The starting design is a 94-residue minibinder that lies against a helix-turn-helix transcriptional regulator from Parabacteroides, possibly just one domain of that protein.

Target sequence: MALNDLEVSQMMGNASPMYLEAKVTECLSLFMRETEGKEPVNAKIVGFSDRDKIYQARDIICSEYLNPPSLHDLALRVGTNECTLKAGFKEAFRTTVFNYLFDYRMNIAIHYLLDTNKSIGEVAGLVGYEHQAHFCTAFKRKFNVTPSEYRLKA

Starting binder: SREEFIEITERRVAQARRLVDAAARDATLDEARQLVRALDRVAEPVFGRIMAVIEAGDDSDDADEHLMKAFSALLRLYALYREAQDIVNEREAQ

Co-folded model of the target and the binder:
Amino acid sequence: MALNDLEVSQMMGNASPMYLEAKVTECLSLFMRETEGKEPVNAKIVGFSDRDKIYQARDIICSEYLNPPSLHDLALRVGTNECTLKAGFKEAFRTTVFNYLFDYRMNIAIHYLLDTNKSIGEVAGLVGYEHQAHFCTAFKRKFNVTPSEYRLKA
Amino acid sequence: SREEFIEITERRVAQARRLVDAAARDATLDEARQLVRALDRVAEPVFGRIMAVIEAGDDSDDADEHLMKAFSALLRLYALYREAQDIVNEREAQ
Repeated sequence: MALNDLEVSQMMGNASPMYLEAKVTECLSLFMRETEGKEPVNAKIVGFSDRDKIYQARDIICSEYLNPPSLHDLALRVGTNECTLKAGFKEAFRTTVFNYLFDYRMNIAIHYLLDTNKSIGEVAGLVGYEHQAHFCTAFKRKFNVTPSEYRLKA
Repeated sequence: SREEFIEITERRVAQARRLVDAAARDATLDEARQLVRALDRVAEPVFGRIMAVIEAGDDSDDADEHLMKAFSALLRLYALYREAQDIVNEREAQ
């Protein structure tokens, strides 16, 4: 679990130092929790159970980024409610569920832009933007350059 | 209101689903092309709403919920757009 998150963070590239720092801290927290010898039988009852649910929610939206669940369904799937999910997510990741998902998709796009020869239209489709123009607008909003400009600088 | 926007958008998505299903059965090439353009017009305000909320920097729980709902609707419109474009491509090949 923690290795997968670090692996995803590395694949997303250098979107921002604050995001990468948050991801590394998150991975270390998960690793330390697992190495403390916590018995699974009590995980659901202990306060760490609520933190585990938040990290599970993050894993779900990242694995399902092309068809993410609603906040309601996400909360149900990890065994909590929307209020607790939203608050816990902000505490753990310093951002909203939507912004995390938005950033995740854009960082996957960077991976394709830098590591492949795929067209901008192909990259847009791979991160769920059927309209290339929408992808370019969203990408430019996050990175202040177009996808083509970003690729040329690499 | 945000709730009203989502309600209207979800009705349009449901209508779009029905229209794409009907088009797959019976649409002419011209009708399929019209459906593709209509799906574009329905998707634009949804994308615009998402970008406007992002640009405002609204990190409230209400904005988060709104954005997740609007984004879900946009993704479904994208899927319908792709299906409609497939119908156009099939009719062009005939």

The binder sits on the target with helices 2 and 3 and the loop between them. Its contacts run from the target's K86 and K90, across a hydrophobic patch around F98, to the stretch from G128 to R141. All structures here are predicted, and every binding outcome is computed from them rather than measured. Each variant changes the parent, meaning the best binder so far.

## Variant 1: Y78K

Y78, on helix 3, lies along the target's G128 to H131 loop and hydrogen bonds to its H134. The prediction flags Y78K as probably far looser than the parent. No reliable bound arrangement emerges. Lysine probably cannot replace a broad ring that covers the loop while holding a hydroxyl in place.

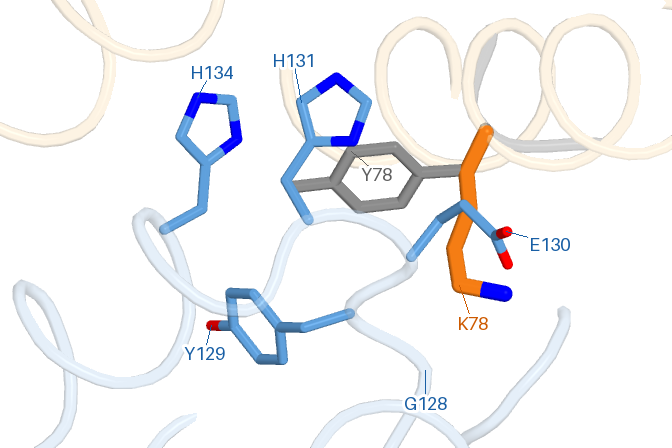
Y78K laid onto the parent's pose near the target's G128 to H131 and H134, with the old side chain gray, the new one orange and target residues blue. Here and below, any dashes link polar atoms that lie close in one sampled model; the discussion ignores those that don't recur across predictions.

## Variant 2: D64R

D64, early in helix 3, rests against the target's T96 and V97 and hydrogen bonds to the backbone of V97 and F98. If D64R goes ahead, the parent is predicted to be much the better binder. The variant has no dependable placement. Backbone NH groups suit a compact acceptor like aspartate, and arginine, a bulky donor, is likely a poor match.

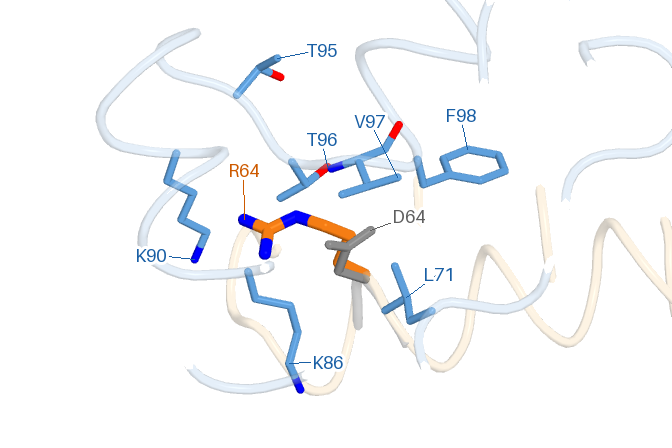
D64R laid onto the parent's pose near the target's T96, V97 and F98.

## Variant 3: F47K and D61N

F47, on helix 2, touches the target's H134 and T137, while D61, on helix 3, meets its K86 and forms a salt bridge with K90. Against the target, this variant is predicted to perform far worse than the parent. Its binding mode is uncertain. Losing either the aromatic surface or the negative charge could be responsible.

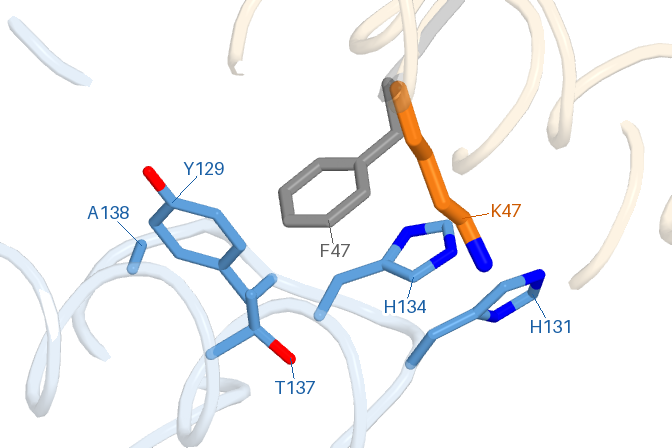
F47K laid onto the parent's pose near the target's H134 and T137.

## Variant 4: E44Y and R82V

E44, on helix 2, touches and hydrogen bonds to the target's H134. R82, on helix 3, forms a salt bridge with the target's E130. The pair is flagged as probably much looser than the parent in the prediction. No trustworthy complex comes out. Both changes remove a charged partner for the target, so neither can be singled out.

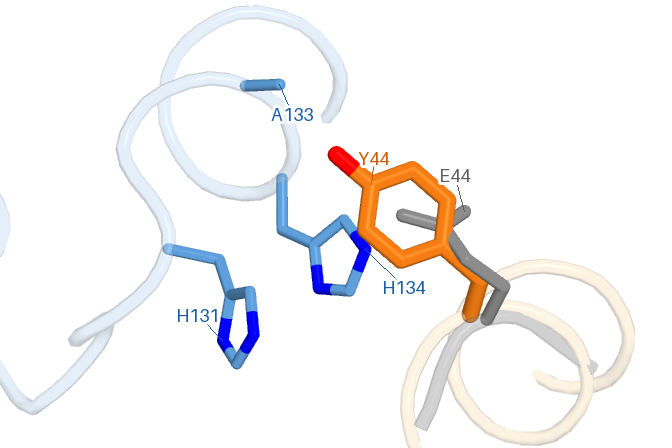
E44Y near the target's H131, A133 and H134.

## Variant 5: D40E and M68R

D40, on helix 2, hydrogen bonds to the target's H131. M68, on helix 3, nestles among the target's L71, V97, F98 and L101. With these changes, the parent is expected to bind far better. The variant's position is unresolved. Burying arginine in that greasy pocket looks costly, but D40E may also contribute.

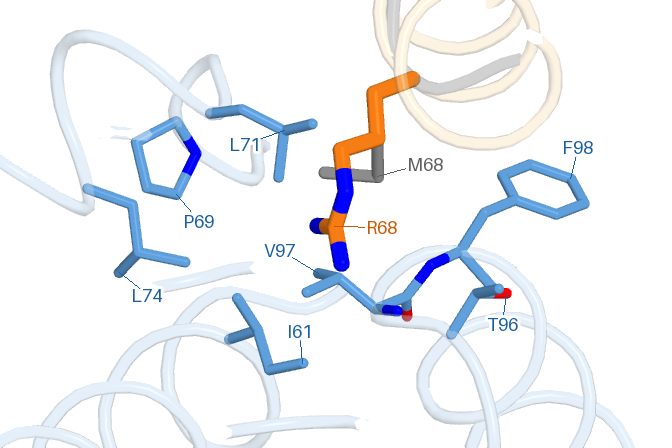
M68R laid onto the parent's pose near the target's L71, V97 and F98.

## Variant 6: Y78L

This time leucine replaces the tyrosine that covers the target's G128 to H131 loop and bonds to its H134. Y78L performs far worse than the parent in the model, which cannot place it reliably. Taken with Y78K, this suggests the site needs the flat ring, the hydroxyl or both, and that hydrophobicity alone is not enough.

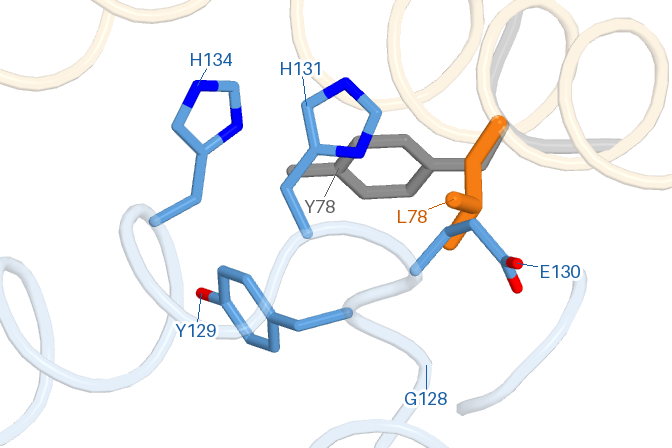
Y78L laid onto the parent's pose near the target's G128 to H131 and H134.

## Variant 7: E44V and R82K

These changes replace the binder's partners for the target's H134 and E130, respectively. The prediction marks the variant as probably far looser than the parent. No clear docking emerges. Lysine keeps the charge at 82, which casts suspicion on valine's inability to hydrogen bond, but lysine is also shorter than arginine, and neither change is isolated.

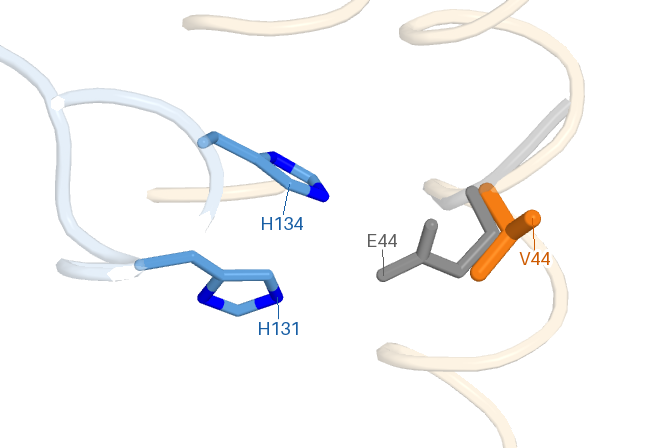
E44V laid onto the parent's pose near the target's H131 and H134.

## Variant 8: D40E

Here the aspartate that bonds to the target's H131 is lengthened by one methylene, with nothing else changed. If D40E goes ahead, the parent is predicted to win by a wide margin. There is no credible pose, and the contacts do not explain so large an effect. It also means variant 5 cannot be blamed on M68R alone.

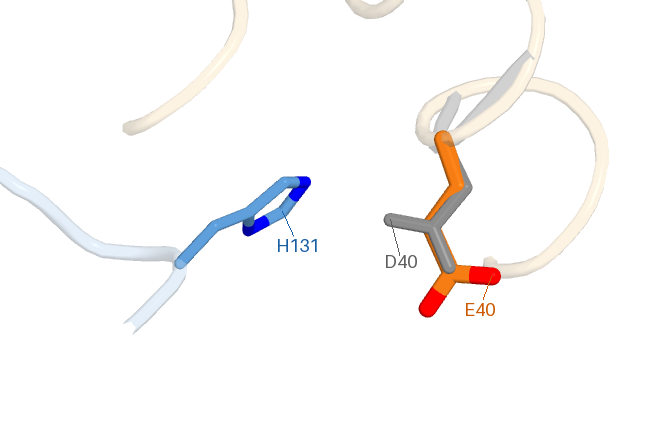
D40E laid onto the parent's pose near the target's H131.

## Variant 9: H66F

H66, on helix 3, makes no consistent contact with the target. The H66F variant is predicted to perform better than the parent, and becomes the new parent. F66 stays out of the interface too, but the binder's F71 gains contact with the target's Y129, and its D64 loses a packing contact with V97. The benefit may be indirect, perhaps through the binder's own helix packing.

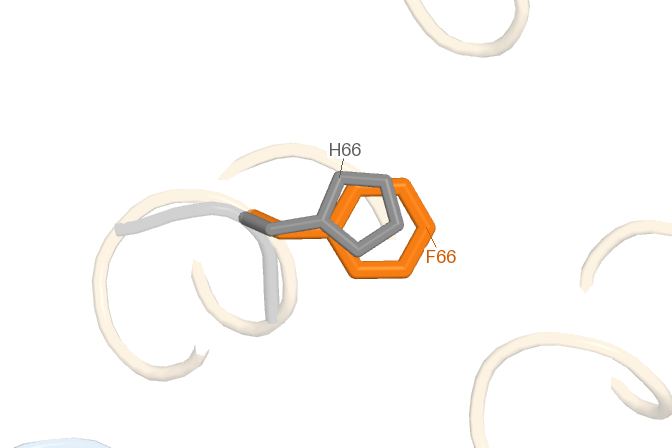
H66F, with no target residue close enough to draw.

## Variant 10: L67F

L67, on helix 3, leans against the target's F98. L67F is flagged as probably much looser than the parent in the prediction. It finds no dependable seat on the target. Both residues are hydrophobic, so shape is the likely problem: a rigid ring may not fit the space leucine fills.

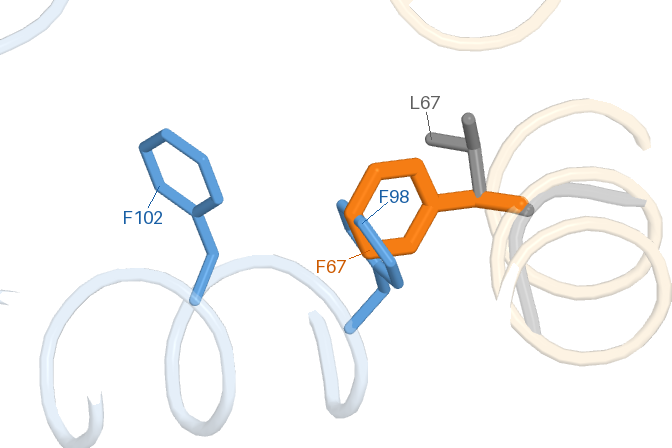
L67F laid onto the parent's pose near the target's F98 and F102.

## Variant 11: M68A

M68 fills the pocket lined by the target's L71, V97, F98 and L101. If M68A goes ahead, the parent is expected to be far the stronger binder. The complex cannot be modelled with confidence. Alanine probably leaves the pocket empty, and this single change points to a need for a sizeable nonpolar side chain.

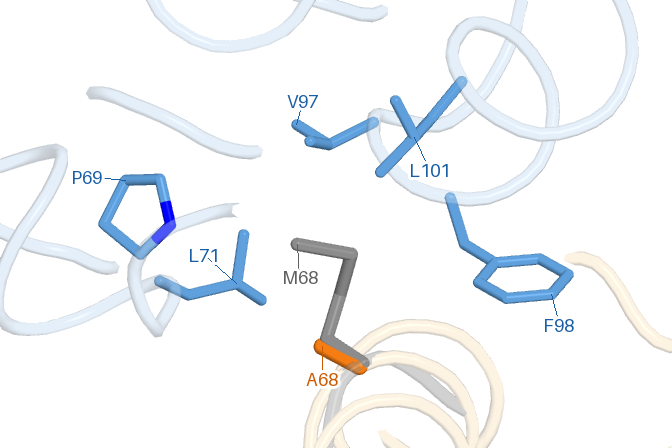
M68A laid onto the parent's pose near the target's L71, V97, F98 and L101.

## Variant 12: D64S

In the current parent, D64 touches the target's T96 and hydrogen bonds to the backbone of V97 and F98. Against the target, D64S is predicted to perform far worse than the parent. Serine still touches T96, but the backbone bonds are gone. Since arginine fares badly too, the carboxylate's reach and charge seem to be what matter.

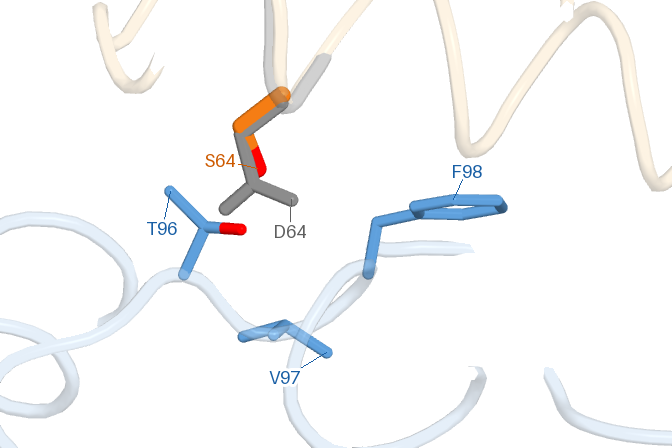
D64S near the target's T96, V97 and F98, with the parent laid onto the new pose.

## Variant 13: D59E

D59, in the loop before helix 3, hydrogen bonds to the target's N99 and, through backbone, to its K90. The prediction flags D59E as probably indistinguishable from the parent, which stays. Glutamate keeps those bonds and also touches the target's T96. The loop may simply have enough give to absorb the extra length.

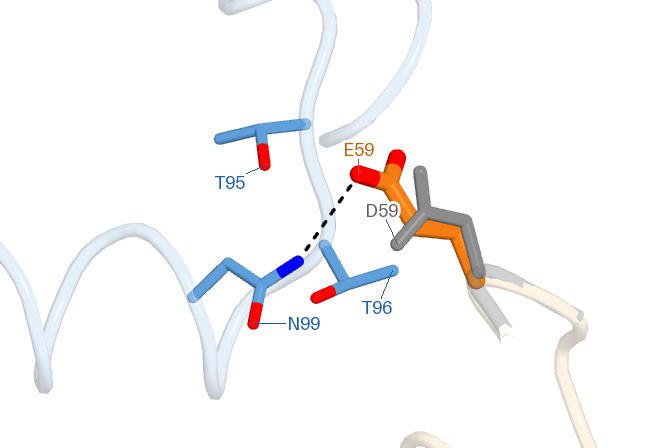
D59E near the target's T95, T96 and N99.

## Variant 14: A43L and Y81R

A43, on helix 2, only grazes the target's H131 and H134, while Y81, on helix 3, lies against its E130 and H131. With these changes, the parent is predicted to be outperformed, so both carry forward. L43 just brushes H131, R81 touches H131 but not E130, and the binder's Y78 loses its H131 contact. The contacts do not explain the gain, and neither change can take sole credit.

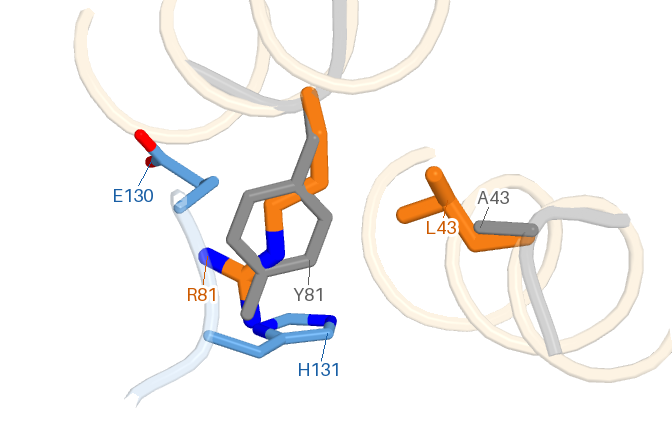
Y81R and A43L near the target's E130 and H131.

## Variant 15: F71M

F71, on helix 3, now touches the target's F98, R105 and Y129. F71M performs on par with the parent in the model and is not kept. Methionine retains only F98, while the binder's E55 picks up contact with the target's R141. The ring's wider contacts apparently add little.

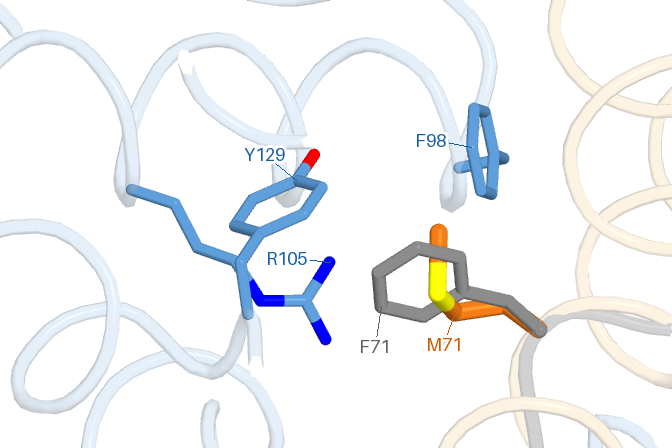
F71M near the target's F98, R105 and Y129.

## Variant 16: D40T and E55W

D40 hydrogen bonds to the target's H131, and E55, on helix 2, hardly reaches its R141. This pair is predicted to be about indistinguishable from the parent, which stays. T40 loses steady contact, and W55 lies against R141. The binder's E44 now bonds to H131, Y78 touches it again, and R82 loses packing against the target's E130. The D40 bond therefore looks replaceable, although gains and losses may be cancelling.

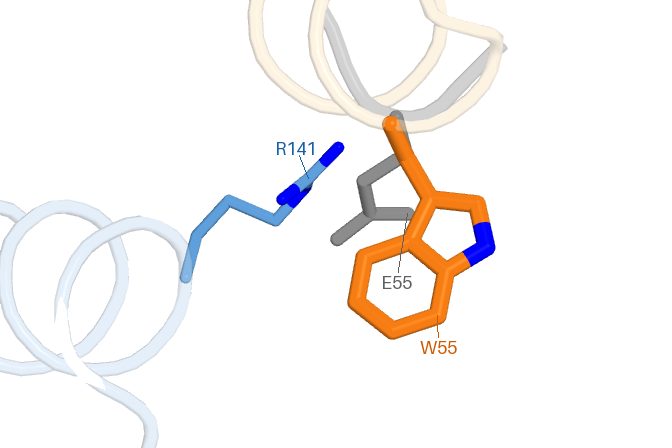
E55W near the target's R141.

## Variant 17: D61M and R81N

D61 meets the target's K86 and pairs with its K90, while R81 rests against its H131. If these changes go ahead, the parent is predicted to be much the better binder. The binder settles differently, with M61 making no lasting contact and N81 skimming the target's L20. The binder's D59 loses its bond to N99, and R82 its packing against E130. Losing the charge at 61 is a plausible cause, as in variant 3, but neither variant isolates it.

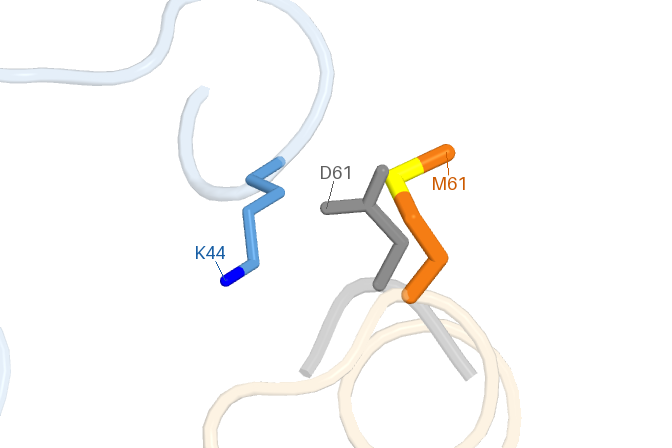
D61M near the target's K44, with the parent laid onto the new pose.

## Variant 18: F71D

Aspartate replaces the ring that touches the target's F98, R105 and Y129. Against the target, F71D is predicted to perform better than the parent, and it is kept. D71 still touches F98 and forms a salt bridge with R105. Since methionine only matches phenylalanine, pairing with that arginine probably offers more than nonpolar bulk does.

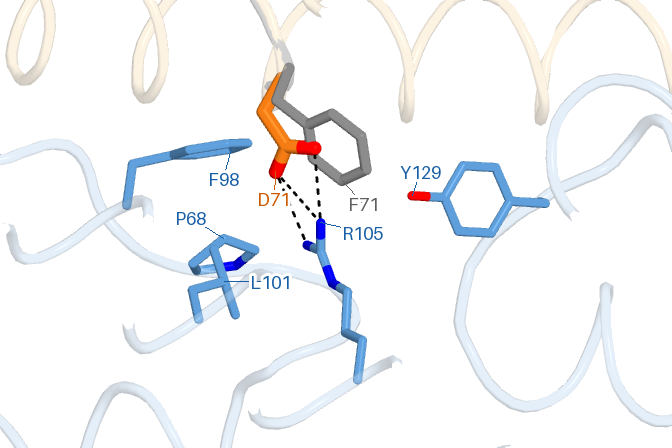
F71D near the target's F98, R105 and Y129.

## What this target wants

The best design combines A43L, H66F, F71D and Y81R. It has a confidently modelled interface and is predicted to bind far better than the start.

Final binder: SREEFIEITERRVAQARRLVDAAARDATLDEARQLVRALDRVLEPVFGRIMAVIEAGDDSDDADEFLMKADSALLRLYALRREAQDIVNEREAQ

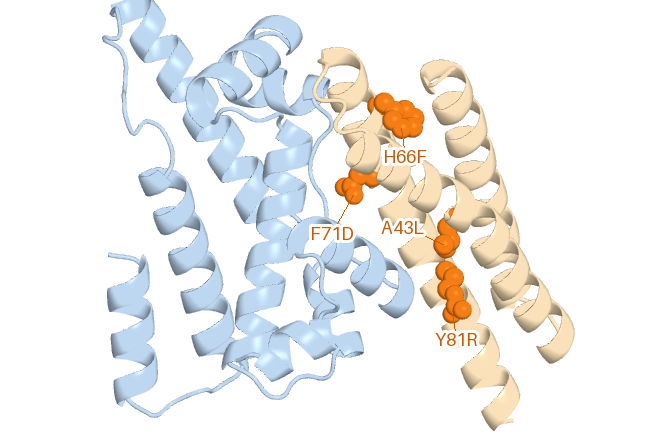
The whole final complex, with the target pale blue, the binder pale orange and side chains that differ from the start as orange spheres.

The predictions favor a closely fitted hydrophobic center: methionine at binder position 68 in the target's L71, V97, F98 and L101 pocket, and leucine at 67 against F98. Around it, they favor aspartate at 64 for the target's V97 and F98 backbone, aspartate at 71 for its R105, and tyrosine at 78 over its G128 loop and H134. Phenylalanine at 66 appears to help from outside the interface, and L43 and R81 are supported only as a pair.

The binder's E44, F47, D61 and R82 look worth keeping for the target's H134, T137, K90 and E130, though each is only changed in combination. Position 59 accepts either acid. The predictions argue against shrinking 68, putting a ring at 67, or replacing the carboxylate at 64 or the tyrosine at 78. They also disfavor glutamate at 40, conservative as that change looks.